Student: The target is a bacterial FERM domain-containing protein: MTRTESLRVQRYLREKFGNEEFLVKERRPSDGTAEVLLGDEFMGVVYRDEDEGEISFAFHMTILDMDLPEMS

The starting antibody Fv, numbered sequentially along each chain, is: VH: EVQLVQSGAEVKKPGSSVKVSCKASGGSFSTSVSSWVRQAPGQGLEWMGAIRLSRGTTNYAQKFQGRVTITADESTSTAYMELSSLRSEDTAVYYCARYYFIKYGSSYWGQGTLVTVSS VL: NFMLTQPHSVSESPGKTVTISCTRSSGSILDGVVQWYQQRPGSAPTTVIYEDEMRPSGVPDRFSGSIDSSSNSASLTISGLKTEDEADYYCQSADYNYTDSVFGGGTKLTVL

The two are predicted to dock like this:
């Protein structure tokens, strides 16, 4: 992912979720991905995908079972 | 459209303080950063500090640490910058600027406030 | 901390293209988010580029911004120069939350 793509995804996430705490930082050296943070907390990875000339950005967040709220 | 309107020009004596206001019309107060930039006569732009309005947290340029205080009032959509212990080299035009995280997309500038420090 | 270095002045004829550089002295230009401001004599600055390459509403597409990590610099390019473009131009690098920033020294653009 380029720097410009990361900033555009960052603004998209901020607007989509109404939350200015989103940060999207491309990895260095570039590997086609960017880290997504909410405040100081790592949330997941965005990567650029291109399929038949169509560009998309996939946001992957892994939620561990141990982090889920306990049910009564 | 976002507009920033600053308080009027001031003449101050050395050792005194000045407090400049910056009122925003339009835009979302809480999803923005209010920053202050000054420009001495014939000189460039110099960043002084900022307040992140959703958190109320401030950050100041080291040069002004201890002399500058930036505050905000959400009910009036107004930011303030107070500079204390004024010296003649503090004579400048003081600008407020506001950056919006979600909507409006860019920094907006106030018209500037001339502060003259003379004995 | 770091400095942003701009040429003191540039000049070019109407209709031509000018590029104003903004070079970061230490650390990476990619560590901050770059804005460009236009300031006409006696006026407040106005934003012509934000977030490296984005134009605010009302700014003509002949204004463009770019980042070059190999030279550790940002650039403002103005094509189809008009006499009304004669102004001082400043780059700014802000952190991703716009709560800390550095300004370049400014560039006087003369359109002859």

Tutor: Every structure and binding effect here is predicted by computation rather than measured.

Student: Is light-chain E51W predicted to strengthen or weaken binding?

Tutor: Predicted to weaken it, so the starting design stays. Glu51, in CDR-L2, forms a salt bridge with Arg11 on a target helix. With tryptophan, the antibody cannot be placed reliably. Losing the negative charge is a likely cause, though the bulky ring may also matter.

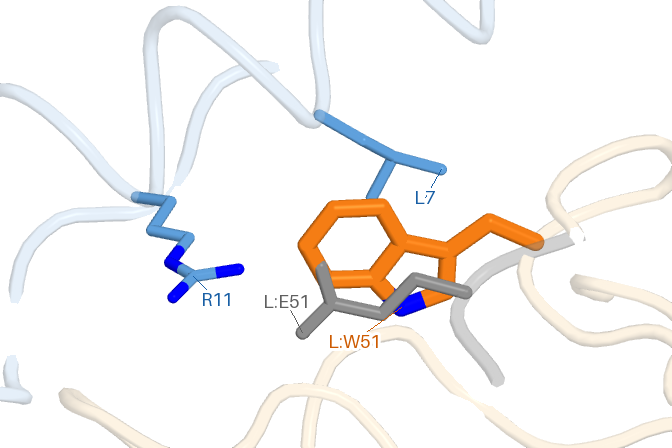
Light-chain E51W near target Leu7 and Arg11, with the old side chain gray, the new one orange and target residues blue. Throughout, dashed lines are the polar contacts of just the one model drawn; only those that persist from model to model count as bonds in the text.

Student: Give me a call on light-chain E53T: keep, cut, or indifferent?

Tutor: Keep; predicted binding improves, making this the best design so far. Glu53 in CDR-L2 hydrogen-bonds to and rests against target Thr4, which the shorter threonine only grazes. Elsewhere, heavy-chain Tyr100 gains a backbone hydrogen bond to target Arg11, and light-chain Tyr96 meets target Leu23. Perhaps the smaller residue lets the whole interface settle better.

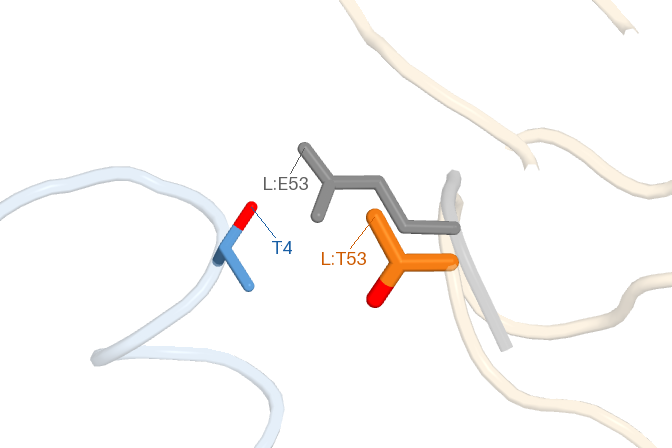
Light-chain E53T beside target Thr4.

Student: What is the net effect of heavy-chain G105P on that design?

Tutor: No net effect is predicted, so glycine stays. This CDR-H3 position goes from skimming target Arg11 to packing against it, and heavy-chain Phe101 gains contact with target Arg14. But heavy-chain Tyr100 and Ile102 lose their backbone hydrogen bonds to Arg11, and Ile102 leaves target Glu15. The gains and losses seem to cancel.

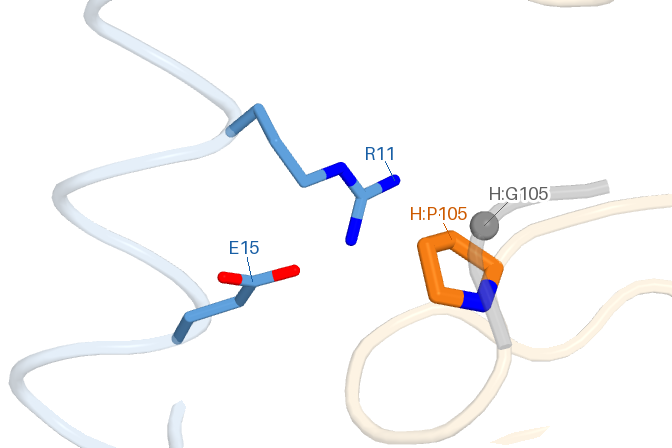
Heavy-chain G105P with target Arg11 and Glu15.

Student: What's the binding verdict on heavy-chain S54Y?

Tutor: Unfavorable: weaker predicted binding. Ser54 in CDR-H2 hydrogen-bonds to Glu20 in a target loop, whereas tyrosine merely lies against it. Heavy-chain Arg52 also loses its salt bridge to target Glu21. This acidic patch appears better served by a small hydrogen-bond donor than by a large ring.

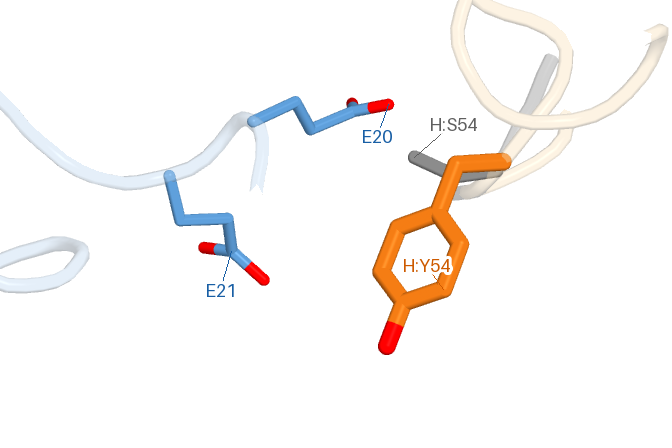
Heavy-chain S54Y with target Glu20 and Glu21.

Student: Is heavy-chain G105Q expected to strengthen or weaken binding?

Tutor: Expected to weaken it. Glutamine presses against target Arg11, which glycine hardly reaches, and heavy-chain Phe101 picks up target Arg14, but heavy-chain Ile102 loses its backbone hydrogen bond to Arg11. Proline loses that bond too without a net penalty, so the contacts don't explain the difference.

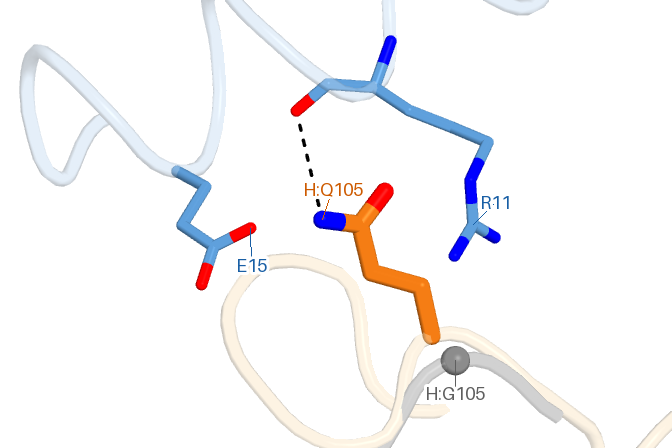
Heavy-chain G105Q with target Arg11 and Glu15.

Student: Keep, cut, or indifferent on heavy-chain L53P and Y104D together?

Tutor: Cut; predicted binding worsens sharply, with no dependable model of the complex. Neither Leu53 in CDR-H2 nor Tyr104 in CDR-H3 touches the target consistently, so they may support the shapes of their loops. Proline restricts the backbone and aspartate replaces a ring with a charge, but this step cannot separate their effects.

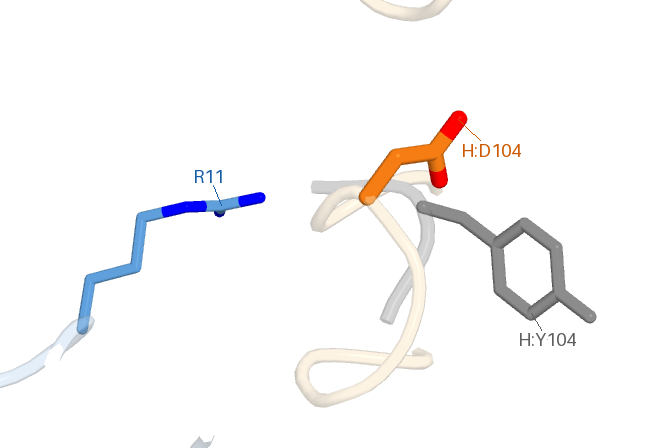
Heavy-chain Y104D near target Arg11.

Student: What is the net effect of heavy-chain G105A?

Tutor: Essentially none is predicted, and glycine remains. Alanine's methyl group adds packing against target Arg11, while heavy-chain Tyr100 loses its backbone hydrogen bond to that residue. Each replacement tried here touches Arg11 more but costs backbone bonding nearby, which may be why none helps.

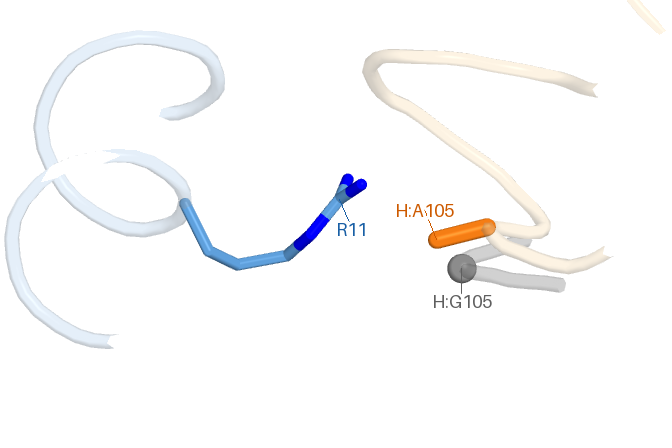
Heavy-chain G105A beside target Arg11.

Student: What's the verdict on heavy-chain T31N?

Tutor: Favorable: stronger predicted binding, so it joins light-chain E53T in the best design so far. Thr31 in CDR-H1 only brushes target Glu20. Asparagine engages it through both side-chain and backbone hydrogen bonding, plausibly because its amide reaches farther and is a good donor for a carboxylate.

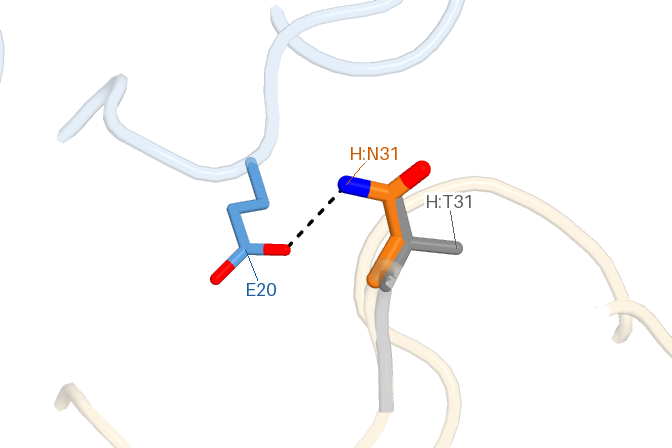
Heavy-chain T31N beside target Glu20.

Student: Is light-chain L30Q predicted to strengthen or weaken binding?

Tutor: Predicted to weaken it. Leu30 in CDR-L1 nestles against target Arg3 and Arg28 and makes a backbone hydrogen bond to Arg3. Glutamine retains only the Arg28 contact, and light-chain Gly32 also loses its backbone bond to Arg3. Arginine has a nonpolar stem, and leucine may help hold it in position for those bonds.

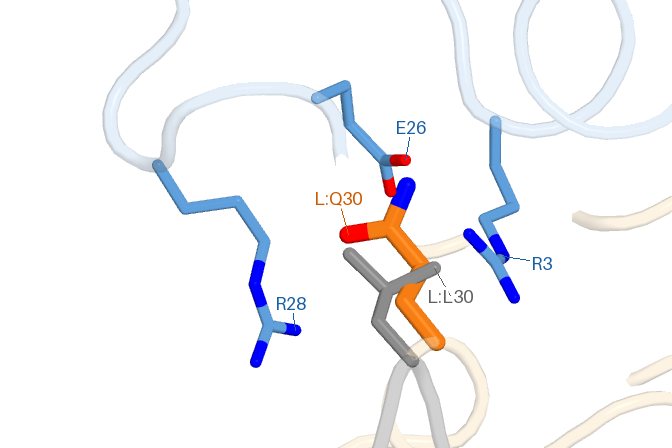
Light-chain L30Q with target Arg3, Glu26 and Arg28.

Student: Your call on light-chain D52P?

Tutor: Cut; modelled binding is far worse. Asp52 in CDR-L2 forms a salt bridge with target Arg3 and sits against target Leu7. Proline scarcely reaches either, although heavy-chain Gly105 gains a backbone hydrogen bond to target Arg11. The missing charge, lost packing and constrained backbone could all contribute.

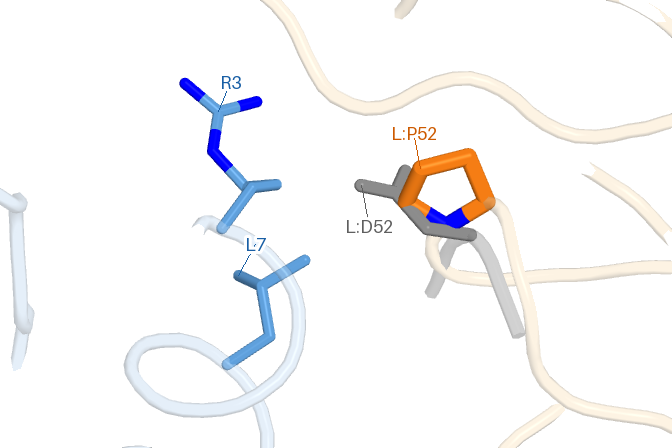
Light-chain D52P with target Arg3 and Leu7.

Student: What is the net effect of heavy-chain N31F?

Tutor: A large predicted loss, so asparagine stays. Its hydrogen bonding to target Glu20 gives way to a ring lying across target Gly18, Asn19 and Glu20, and heavy-chain Ile102 loses contact with that same stretch. Light-chain Tyr96 gains contacts with target Leu7 and Arg14, and light-chain Asn97 with Arg14, apparently without compensating. Phenylalanine may crowd CDR-H3 off the loop while offering the acid no donor.

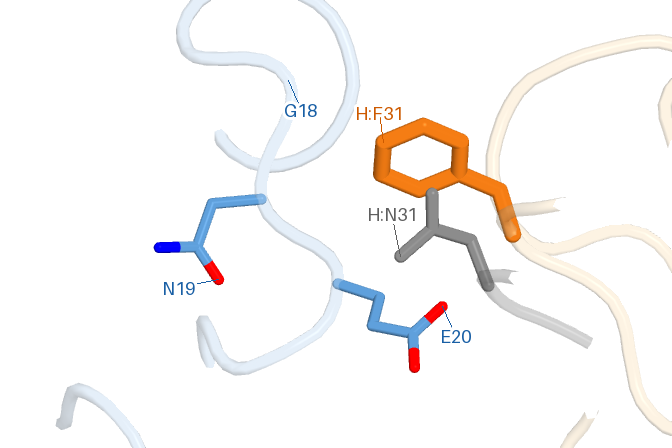
Heavy-chain N31F with target Gly18, Asn19 and Glu20.

Student: What's the binding verdict on heavy-chain F101I?

Tutor: Unfavorable: much weaker predicted binding. Phe101 in CDR-H3 makes a backbone hydrogen bond to target Arg11 and leans on target Glu20. The isoleucine variant has no trustworthy bound arrangement, so its contacts are unknown. Both residues are hydrophobic, which suggests that the ring's shape or reach matters.

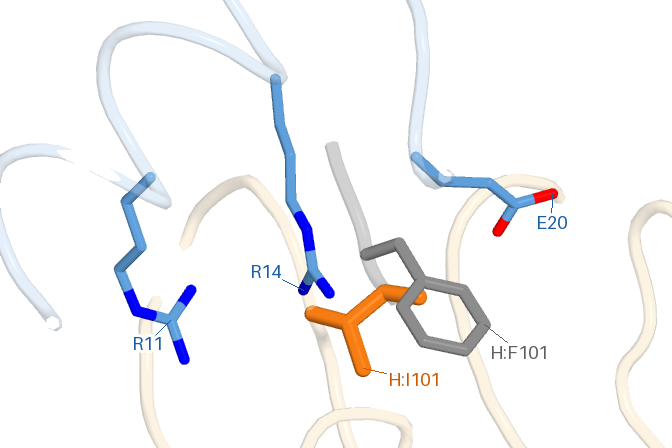
Heavy-chain F101I with target Arg11, Arg14 and Glu20.

Student: Should heavy-chain R55H strengthen or weaken binding?

Tutor: Neither; predicted binding stays about the same, and arginine is retained. The salt bridge from this CDR-H2 position to target Glu21 becomes a hydrogen bond from histidine. A polar partner may be enough here, without a full positive charge.

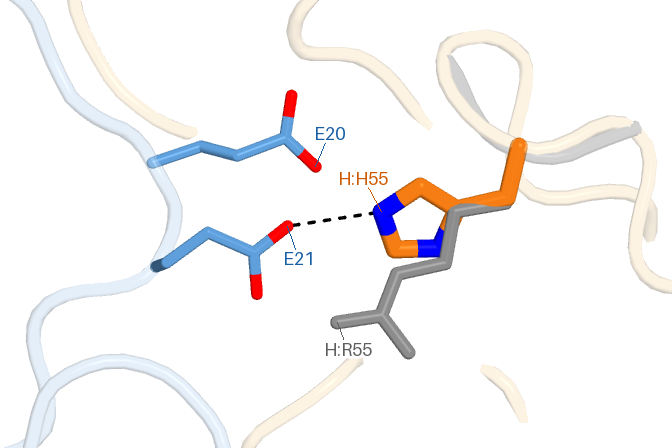
Heavy-chain R55H with target Glu20 and Glu21.

Student: Keep, cut, or indifferent on light-chain Y96E with N97F?

Tutor: Keep both; predicted binding improves, giving a new best design so far. In CDR-L3, Tyr96 hydrogen-bonds to target Arg3 and packs against it and Lys25. Glutamate instead forms a salt bridge with Lys25, touches target Leu23 and makes a backbone hydrogen bond to target Arg14. Next door, Asn97 hardly meets Leu23, while phenylalanine covers it and target Glu21.

Light-chain Leu30 gains a backbone bond to target Arg28. Hydrogen bonds are lost from light-chain Ser28 to that arginine, from the heavy-chain Asn31 side chain to target Glu20, and from heavy-chain Ile102 to target Arg11. Matching the strand's lysine with an acid and its leucine with a ring plausibly outweighs this, but neither swap can take the credit alone.

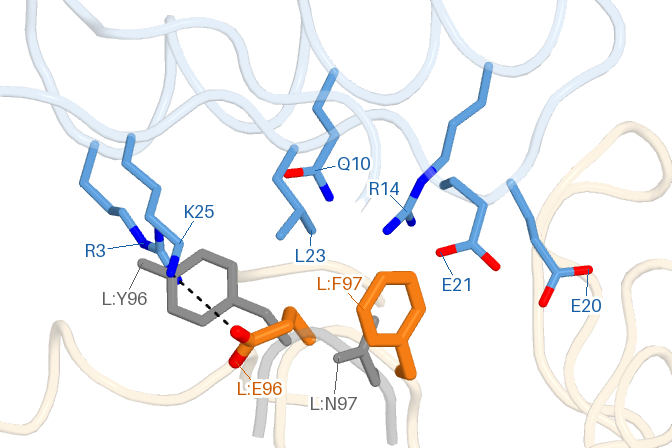
Light-chain Y96E and N97F with target Arg3, Gln10, Arg14, Glu20, Glu21, Leu23 and Lys25.

Student: What is the net effect of light-chain F97I?

Tutor: A net loss in predicted binding. Phenylalanine rests on target Glu21 and Leu23, but isoleucine makes no lasting contact, and light-chain Glu96 loses its backbone bond to target Arg14. Heavy-chain Asn31 and Ile102 recover their hydrogen bonds, yet the ring appears to be worth more.

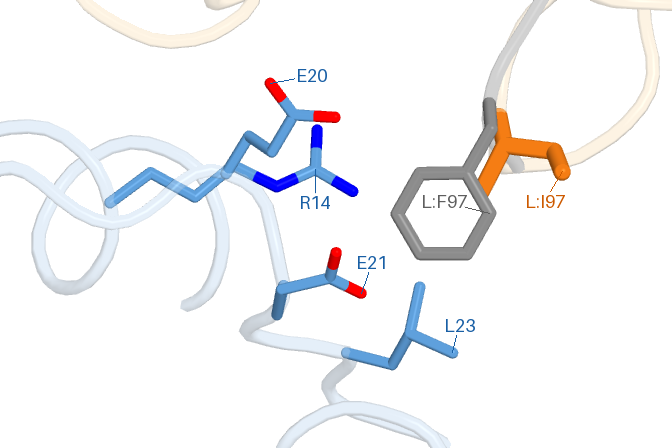
Light-chain F97I with target Arg14, Glu20, Glu21 and Leu23.

Student: Which design is best overall?

Tutor: The one carrying heavy-chain T31N and light-chain E53T, Y96E and N97F: VH: EVQLVQSGAEVKKPGSSVKVSCKASGGSFSNSVSSWVRQAPGQGLEWMGAIRLSRGTTNYAQKFQGRVTITADESTSTAYMELSSLRSEDTAVYYCARYYFIKYGSSYWGQGTLVTVSS VL: NFMLTQPHSVSESPGKTVTISCTRSSGSILDGVVQWYQQRPGSAPTTVIYEDTMRPSGVPDRFSGSIDSSSNSASLTISGLKTEDEADYYCQSADEFYTDSVFGGGTKLTVL

It is predicted to bind far better than the start, with moderate confidence in the modelled interface.

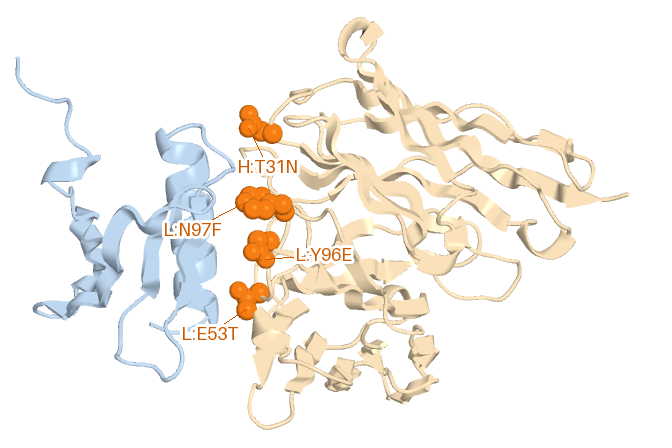
The whole final complex, with the target pale blue, the binder pale orange and side chains that differ from the start as orange spheres.

Student: So what does this target want from a binder?

Tutor: The predictions favor acids facing its basic residues: light-chain Glu51 for target Arg11, light-chain Asp31 for target Arg28 and light-chain Glu96 for target Lys25. The target's Glu20 and Glu21 suit hydrogen-bonding or positive residues at heavy-chain 31, 52, 54 and 55. For packing, the predictions prefer phenylalanine to isoleucine at heavy-chain 101 and light-chain 97, and leucine to glutamine at light-chain 30, while heavy-chain Ile102 spans the target's helix and loop. Small residues suffice at light-chain 53 and heavy-chain 105.

They disfavor bulky rings in place of the polar residues at heavy-chain 31 and 54 or light-chain 51, proline at light-chain 52, glutamine at heavy-chain 105, and the combination of heavy-chain L53P and Y104D.